Side-chain swaps in an antibody Fv against a bacterial DUF4258 domain-containing protein

The target, a DUF4258 domain-containing protein: MKKEIIYTTHLQLRIKLRDIPYKLPQKICEEAEERYFDSKTNYSVAVDNIYYKGKIREMVVVYQETIDKIEIVTIHPLKIDEKLSKIKNRRWIKK

The starting Fv, with VH and VL each numbered sequentially: VH: QVQLVQSGAEVKKPGASVKVSCKASGYLFLVYDMHWVRQAPGQGLEWMGRIKIYNGYTKYAPRLQDRVTMTRDTSTSTVYMELSSLRSEDTAVYYCARIPSLLTDLIDPSSYWGQGTTVTVSS VL: DVVMTQSPLSLPVTLGQPASISCKSSQSLLYFSGDTYLNWFQQRPGQSPRRLIYKVSNRDSGVPDRFSGSGSGTDFTLKISRVEAEDVGVYYCMQQRLYPATFGQGTRLEIK

In silico complex, binder last:
């Protein structure tokens, strides 16, 4: 079932400022196998690796999904120890 | 030039394990995923699973999940597939294949297959 | 599991004539972006498979333009506009959108 994809204003600014390929956030949302629920924000989190500008980077995509749409809020590089820290303190709950 | 070169043929007895290697060259090994596909004699293709080379994460076909393990060695650009508790129905040609995902086709959509490794399980 | 059903399973064709292979999935392969992870592979006798078409209609490099793919949702088609002797082999559709990835049963193309 196709859902409407919405990029927030914040995400659109981040894409432009960081020179991120426009389709990358939605492709991560579509393909990522590593997913979490963020208990602090109630957003969903997708994590995947990409090859971008000559480097492999793990990227975090924050989104919210309803029955008929997916709103992608932001994209950022996974910070060192971020995944382990957020899992250990029960903020990111594996989906 | 991309190449996927697999280890040689194996003959095994039921209950044994087999470990097939697939050495990649000619591309950035860490960037792409590797799939394993097998083909029993006279039969079609069966997807066995996929390993993401960057982080080692795997997905396995549910029918094989209890018996298959896929690993990689980034220092030698080599992927391994190990199948345990072999049965006669595991007799097949085993292929490694670089098949792009939605993300990796942004970089290079090309697909490549190894030459295949025949595994014979004689009862 | 998504079942991929090919028809026909055996396809004898006169040299120079068109051929068409159907592939139907038991579930929709469409996703957010409208992309569809439907691939077509060719396996010539005694050889490893090679991909011809990815994401429904994109030809791989080096694949002759007599091969084309089409379809959407659950129904997909591979066409060969003029069959040549080198086209003999087995053709497989494959989906990799839904876990686990699955292949069709194969269609054996032969020259009459």
């Amino acid at each position: 079932m196709k859902k409407e994809i919405i990029y927030t204003t914040h995400l659109q600014l981040r894409i432009k400022l960081r020179d991120i390929p426009y389709k990358l956030p939605q492709k991560i949302c579509e393909e990522a196998e590593e997913r979490y629920f963020d208990s602090k924000t109630n957003y969903s989190v997708a994590v995947d690796n990409i090859y971008y500008k000559g480097k492999i980077r793990e990227m975090v995509v924050v989104y919210q999904e309803t029955i008929d749409k997916i709103e992608i809020v932001t994209i950022h590089p996974l910070k060192i120890d971020e995944k382990l820290s957020k899992i250990k303190n029960r903020r990111w709950i594996k989906k | 030039q991309v190449q996927l070169v697999q280890s040689g043929a194996e003959v095994k007895k039921p209950g044994a394990s087999v470990k097939v290697s697939c050495k990649a060259s000619g591309y950035l090994f860490l960037v792409y995923d590797m799939h394993w596909v097998r083909q029993a004699p006279g039969q079609g293709l069966e997807w066995m699973g996929r390993i993401k080379i960057y982080n080692g994460y795997t997905k396995y076909a549910p029918r094989l999940q209890d018996r298959v393990t896929m690993t990689r060695d980034t220092s030698t650009s080599t992927v391994y597939m190990e199948l345990s508790s072999l049965r006669s129905e595991d007799t097949a040609v085993y292929y490694c294949a670089r098949i792009p995902s939605l993300l990796t086709d942004l970089i290079d959509p090309s697909s490549y297959w190894g030459q295949g490794t025949t595994v014979t399980v004689s009862s | 599991d998504v079942v991929m059903t090919q028809s026909p399973l055996s396809l004898p064709v006169t040299l120079g004539q068109p051929a068409s292979i159907s592939c139907k999935s038991s579930q929709s392969l469409l996703y957010f972006s409208g992309d569809t992870y439907l691939n077509w592979f060719q396996q010539r006798p005694g050889q490893s498979p090679r991909r011809l078409i990815y994401k429904v209609s994109n030809r791989d490099s080096g694949v002759p333009d007599r091969f084309s793919g089409s379809g959407s949702g659950t129904d997909f088609t591979l066409k060969i506009s003029r069959v040549e002797a080198e086209d003999v082999g087995v053709y497989y559709c494959m989906q990799q959108r839904l876990y686990p990835a699955t292949f069709g049963q194969g269609t054996r193309l032969e020259i009459k």

Every structure and every effect on binding described here was computed rather than measured.

Trial 1. The VH Y54N + VL S33D variant was predicted to be a far worse binder than the starting sequence. VH Tyr54 had rested against target Asn49, Ile56 and Glu58, while VL Ser33 had hydrogen-bonded to target Glu30 through both backbone and side chain. The variant could not be placed reliably on the target. Asparagine offers much less surface than tyrosine, and aspartate would probably repel Glu30, so either swap could have done harm.

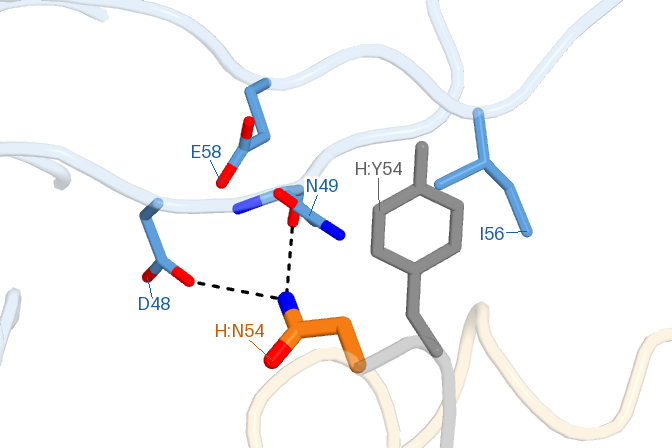
VH Y54N beside target Asp48, Asn49, Ile56 and Glu58, with the old side chain gray, the new one orange and target residues blue. In every panel, a dashed line is a polar contact in that particular model; the text follows the consensus of the predictions, so the two can differ.

Trial 2. The model suggested that VL L30M + F32H + S33H left affinity far lower than before. VL Leu30 had only grazed target Lys2, but VL Phe32 had nestled among target Ile5, Cys29, Glu30 and Ile70, next to the bonds made by VL Ser33. No dependable complex emerged. A polar histidine plausibly suited that largely hydrophobic patch poorly, although its effect could not be separated from the other swaps.

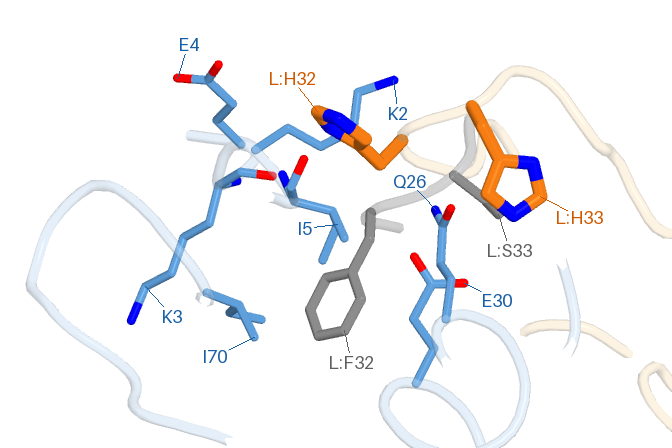
VL F32H + S33H with target Lys3, Ile5, Gln26, Glu30 and Ile70.

Trial 3. The binder bearing VH K52N + VH L102T + VL F32L was expected to engage the target far less tightly than the parent sequence, still the starting Fv. VH Lys52 had formed a salt bridge with target Asp48, and VH Leu102 had lain against target Lys27 and Glu30. The variant's binding mode was uncertain, but the swaps removed a paired charge, some hydrophobic surface and the ring beside target Ile5 and Ile70, any of which might have mattered.

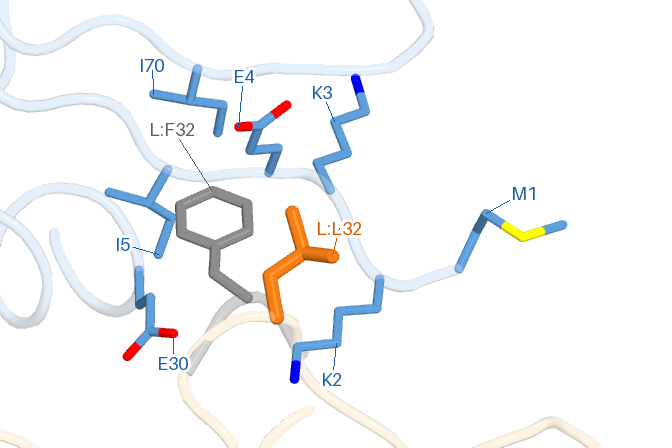
VL F32L, superimposed on the parent's pose, near target Lys3, Ile5, Glu30 and Ile70.

Trial 4. Following VH Y57E + VL F32S, computed affinity fell sharply relative to the parent sequence. VH Tyr57 had leaned on target Glu34, so a glutamate there risked putting two acids together. Serine at VL 32 could hardly have covered the patch that phenylalanine occupied. Both explanations are chemical inferences, since the model found no convincing arrangement for this variant.

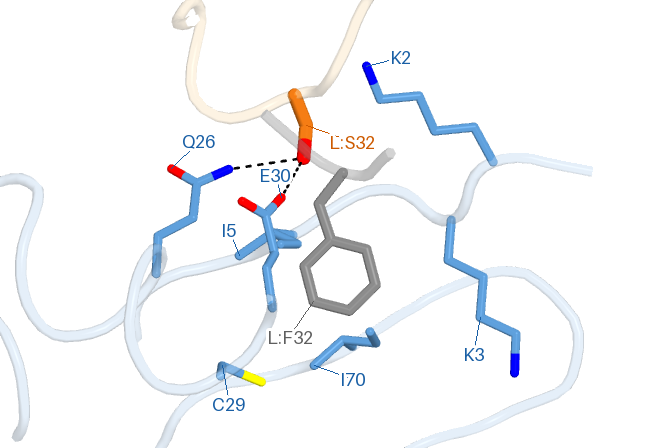
VL F32S with target Ile5, Cys29, Glu30 and Ile70.

Trial 5. The VH I107W variant was a better predicted binder than the parent sequence and took its place. Both isoleucine and tryptophan at this CDR-H3 position contacted target Tyr51, and the broad indole probably made a better partner for that ring. Elsewhere, VL Phe32 gained a main-chain hydrogen bond with the backbone of target Lys3. VH Leu30, Tyr54 and Leu102 lost contact with target Ile56, Glu58 and Lys27, respectively, yet the balance favored the swap.

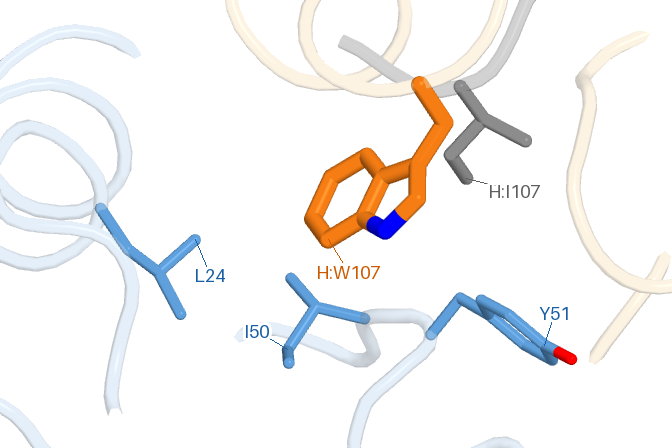
VH I107W beside target Leu24, Ile50 and Tyr51.

Trial 6. In the model, VH D33Y + VH R50K + VL Y99H left affinity higher than before, and all three swaps were carried forward. VH Lys50 kept the salt bridge that arginine had made with target Glu33. VH Tyr33 brushed that same glutamate, where aspartate had made no stable contact, and VL 99 had no steady partner before or after.

Nearby, VH Lys52 gained a hydrogen bond to target Asn49, and VH Leu30 and Tyr54 recovered their lost contacts. VL Asp35 no longer sat close to the like charge of target Glu30, though VL Phe32 lost touch with target Cys29. The benefit may have been indirect, and no single swap could be credited.

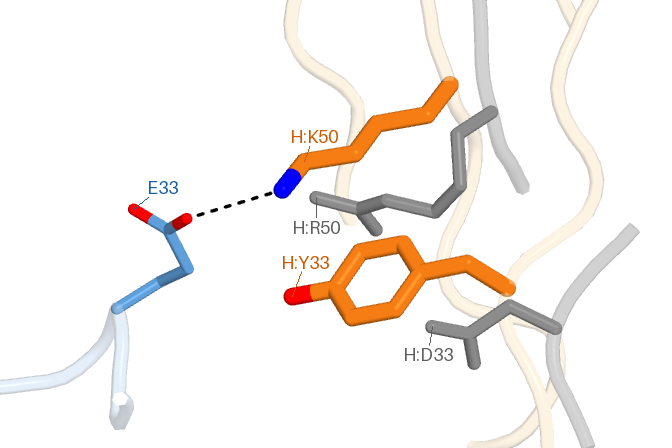
VH R50K + D33Y around target Glu33.

Trial 7. With VH K50Y + Y54K, the binder was predicted to hold the target far less tightly than the parent sequence did. No trustworthy structure of the complex resulted. Tyrosine at VH 50 could not supply the charge that had paired with target Glu33, and lysine at VH 54 removed the ring lying across target Asn49, Ile56 and Glu58. Any attraction between the new lysine and Glu58 was apparently too little to compensate.

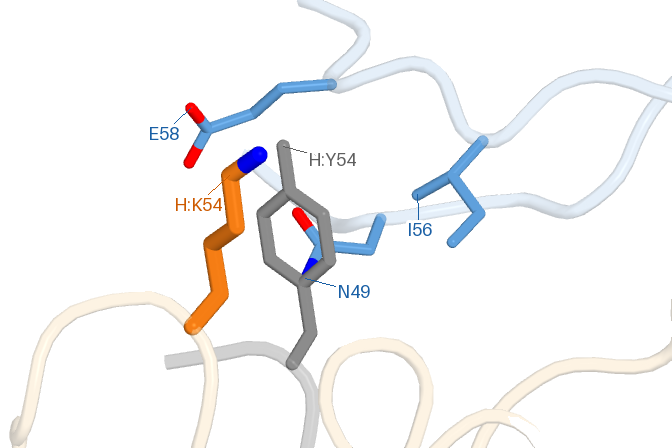
VH Y54K with target Asn49, Ile56 and Glu58.

Trial 8. Modelled affinity decreased after VH W107I, taking the parent sequence as reference. In this parent, VH Trp107 contacted target Ile50 as well as Tyr51 and hydrogen-bonded to the Tyr51 backbone. Isoleucine kept only the packing against Tyr51, and a new hydrogen bond from VH Asn55 to target Glu34 did not make up the difference. This reversal agreed with trial 5 and suggested that both the indole's area and its NH donor were useful.

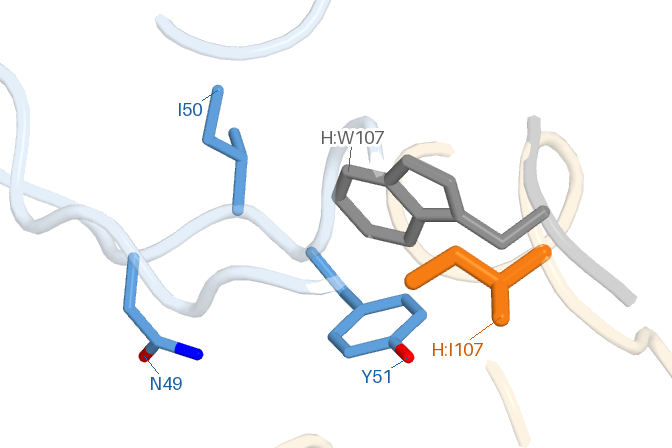
VH W107I beside target Asn49, Ile50 and Tyr51.

Trial 9. The VH W107L + VL S33T variant was computed to be a much poorer binder than the parent sequence. Its position on the target was left unresolved. Leucine, like isoleucine, could not reproduce the tryptophan's hydrogen bond to target Tyr51. Threonine retained a hydroxyl at VL 33, but its extra methyl may have disturbed the geometry of the bonds to target Glu30.

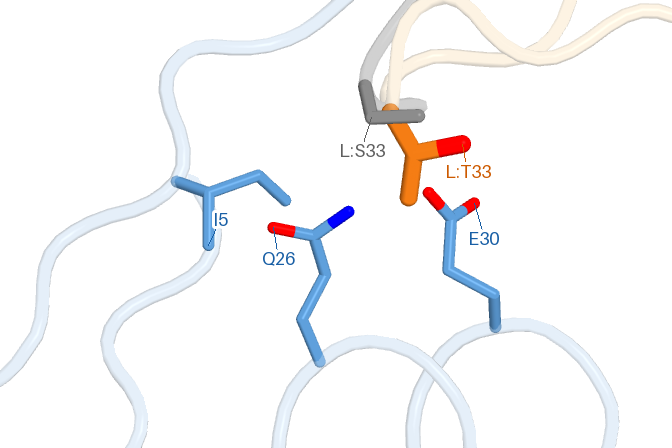
VL S33T, overlaid on the parent's pose, with target Ile5, Gln26 and Glu30.

Trial 10. The model indicated that VH K50R + S111A left affinity about where it was, and the parent sequence was retained. Arginine formed the salt bridge to target Glu33 just as lysine had, while neither serine nor alanine at VH 111 made lasting contact with the target. The simplest reading was that either basic residue could serve at VH 50.

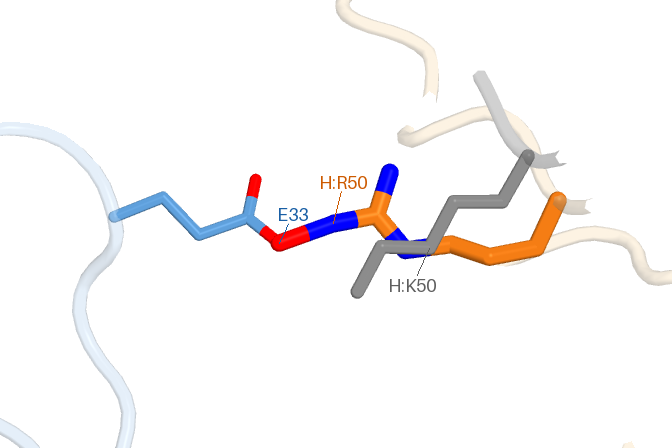
VH K50R next to target Glu33.

Trial 11. The binder carrying VH K50R + W107I + S111A was expected to engage the target less tightly than the parent sequence. The bridge from VH 50 to target Glu33 survived, and VH 111 still had no partner. Isoleucine again gave up the contact with target Ile50 and the bond to the Tyr51 backbone, and VH Leu103 parted from target Lys27. Because the other two swaps had been roughly neutral together in trial 10, the decline pointed to the loss of tryptophan.

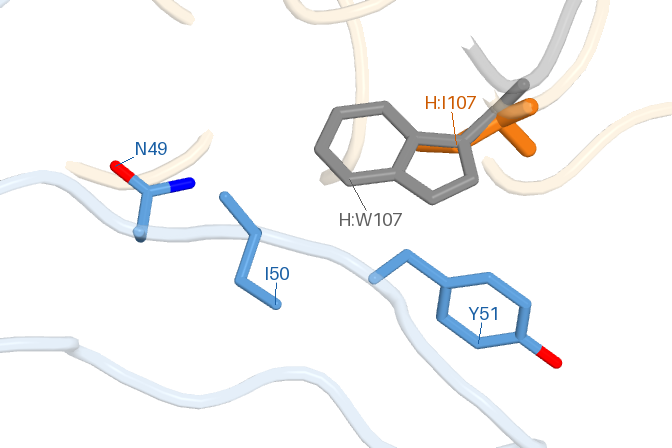
VH W107I with target Asn49, Ile50 and Tyr51.

Trial 12. After VH S101T + L103N, predicted affinity dropped far below that of the parent sequence. Both CDR-H3 residues had held target Glu31, VH Ser101 through its hydroxyl and VH Leu103 through its backbone. The leucine side chain had also fitted against target Lys27, Ile28 and Asp48. The model could not settle on a complex. Asparagine was probably too short and polar for that site, and threonine's branch may have hindered the bond to Glu31.

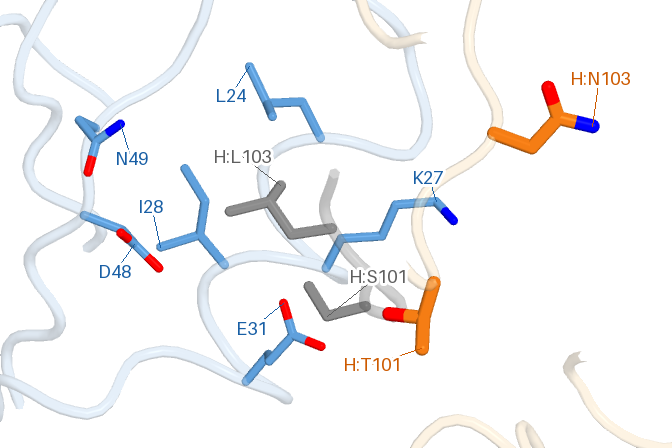
VH L103N + S101T, placed on the parent's pose, among target Lys27, Ile28, Glu31 and Asp48.

Trial 13. The VH L106V variant was a worse predicted binder than the parent sequence. Leucine had reached target Leu24 and Lys27, whereas valine only skimmed Lys27. The backbone hydrogen bond from VH Leu102 to target Lys27 also disappeared, as did the packing of VL Phe32 against target Lys3. Hydrophobic character alone seemed insufficient here, with leucine's extra length needed to meet the target helix.

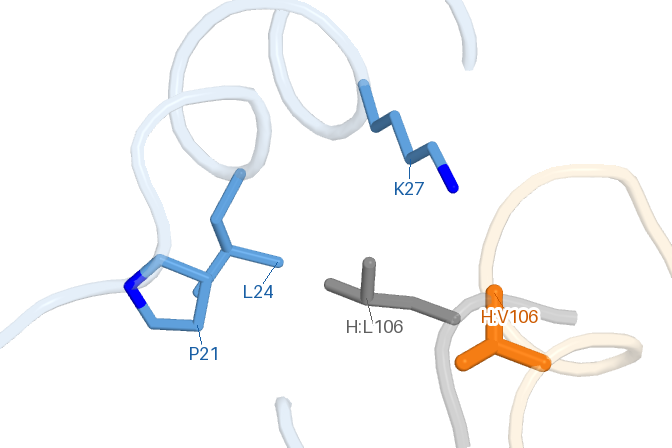
VH L106V near target Pro21, Leu24 and Lys27.

Trial 14. According to the model, VH K50R + VL P100T left affinity higher than before, and this variant became the parent sequence. VH Arg50 preserved the salt bridge to target Glu33, and neither proline nor threonine at VL 100 contacted the target steadily. The adjacent VL His99, however, now lay against target Glu31 and hydrogen-bonded to its backbone, and VH Trp107 reached target Leu24. VH Lys59 lost a salt bridge to target Glu33, and VH Leu103 lost contact with target Lys27.

Given trial 10, replacing the proline seemed the likelier cause, perhaps by letting CDR-L3 reposition its histidine, but that swap was never tested alone.

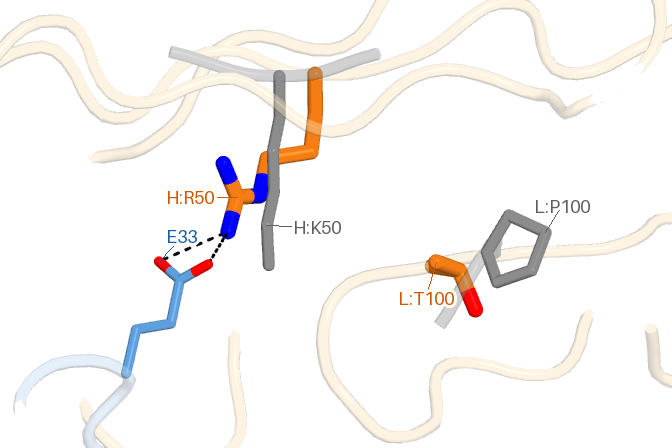
VH K50R + VL P100T, shown with target Glu33.

Trial 15. The binder bearing VH S101D + VL S33G was modelled as engaging the target far less tightly than the parent sequence. At VH 101, a hydrogen bond to target Glu31 gave way to a close approach of two negative charges, and VH Leu102 lost its backbone bond to the same glutamate. VL Gly33 made only glancing contact with target Gln26 and Glu30, without serine's hydrogen bonds. Loosening the hold on both glutamates probably outweighed the gains, which included a salt bridge between VL Asp35 and target Lys23.

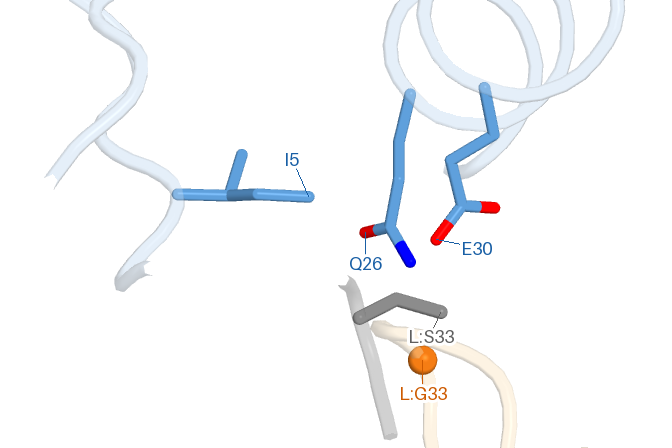
VL S33G beside target Ile5, Gln26 and Glu30.

Trial 16. Computed affinity following VH V31L + Y54N + L102Y decreased against the parent sequence. VH Leu31 added target Ile50 to valine's contacts with Tyr51 and Ile56, and VH Tyr102 added hydrogen bonds to target Gln26 and Glu30. VH Asn54, though, kept only target Asn49, losing Ile56 and Glu58, and VH Lys52 lost its hydrogen bond to Asn49.

The missing ring at VH 54 was a plausible cause, although VH Trp107 also left target Leu24 and VL Phe32 lost its bond to target Lys3. New contacts at two swapped positions did not ensure a better interface overall.

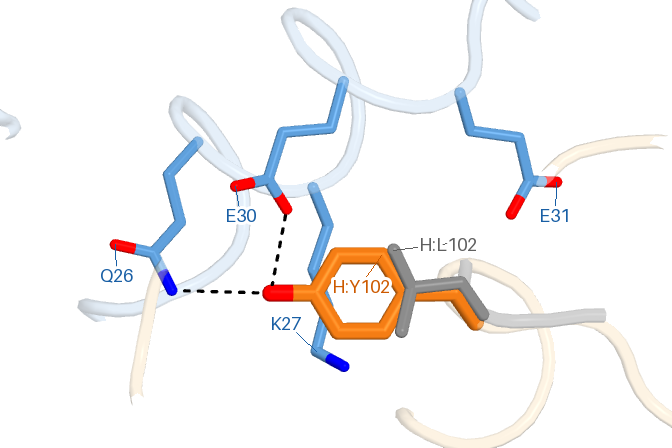
VH L102Y with target Gln26, Lys27, Glu30 and Glu31.

Trial 17. The VH K52N + VL G34W variant was predicted to be a far worse binder than the parent sequence. VH Lys52 had paired with target Asp48 and hydrogen-bonded to Asn49, and the shorter, neutral asparagine scarcely reached either. VL Trp34 found target Lys23 and Gln26, where glycine had merely grazed Lys2, but nearby VL Phe32 lost its backbone bonds to target Lys3 and Glu30. Both the missing salt bridge and a CDR-L1 loop disturbed by the bulky indole could have contributed.

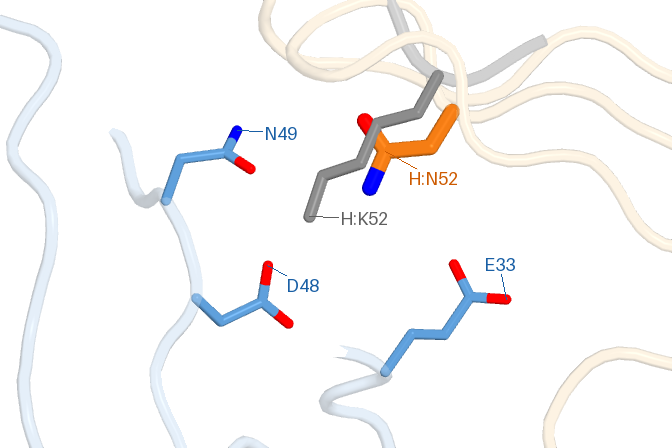
VH K52N beside target Glu33, Asp48 and Asn49.

The best design overall came from trial 14 and differed from the start by VH D33Y + VH I107W + VL Y99H + VL P100T, with VH 50 back at arginine. It was predicted to bind far better than the starting Fv, and its interface was modelled with moderate confidence.

Its sequence: VH: QVQLVQSGAEVKKPGASVKVSCKASGYLFLVYYMHWVRQAPGQGLEWMGRIKIYNGYTKYAPRLQDRVTMTRDTSTSTVYMELSSLRSEDTAVYYCARIPSLLTDLWDPSSYWGQGTTVTVSS VL: DVVMTQSPLSLPVTLGQPASISCKSSQSLLYFSGDTYLNWFQQRPGQSPRRLIYKVSNRDSGVPDRFSGSGSGTDFTLKISRVEAEDVGVYYCMQQRLHTATFGQGTRLEIK

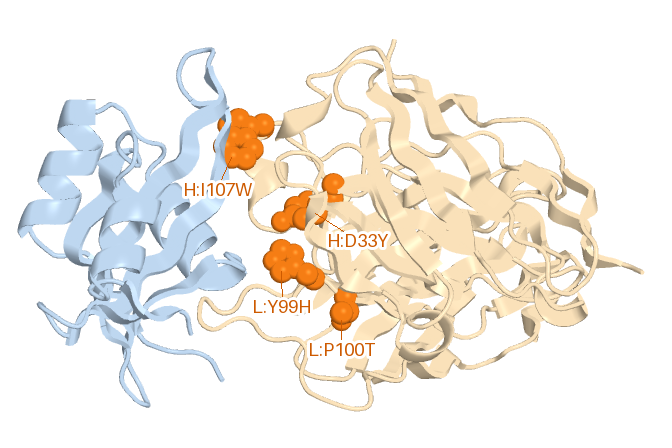
The whole final complex, with the target pale blue, the binder pale orange and side chains that differ from the start as orange spheres.

The predictions favored a binder that met this target's acidic residues with positive charges or hydrogen-bond donors. That meant arginine or lysine at VH 50 for target Glu33, lysine at VH 52 for target Asp48, and small serines at VH 101 and VL 33 for target Glu31 and Glu30. VL His99 also reached Glu31 in the design with threonine at VL 100.

Around those polar contacts, the predictions favored large aromatic and aliphatic side chains. The clearest evidence, from single swaps, supported tryptophan at VH 107 against target Ile50 and Tyr51, and leucine at VH 106 against target Leu24 and Lys27. Combined swaps argued less directly for keeping VH Tyr54 over target Ile56, VH Leu103 against target Ile28, and VL Phe32 by target Ile5 and Ile70. Variants fared worse in the model when they put acids beside the target's glutamates, shortened these packing residues or made them more polar, or altered the CDR-L1 stretch from VL 32 to 34.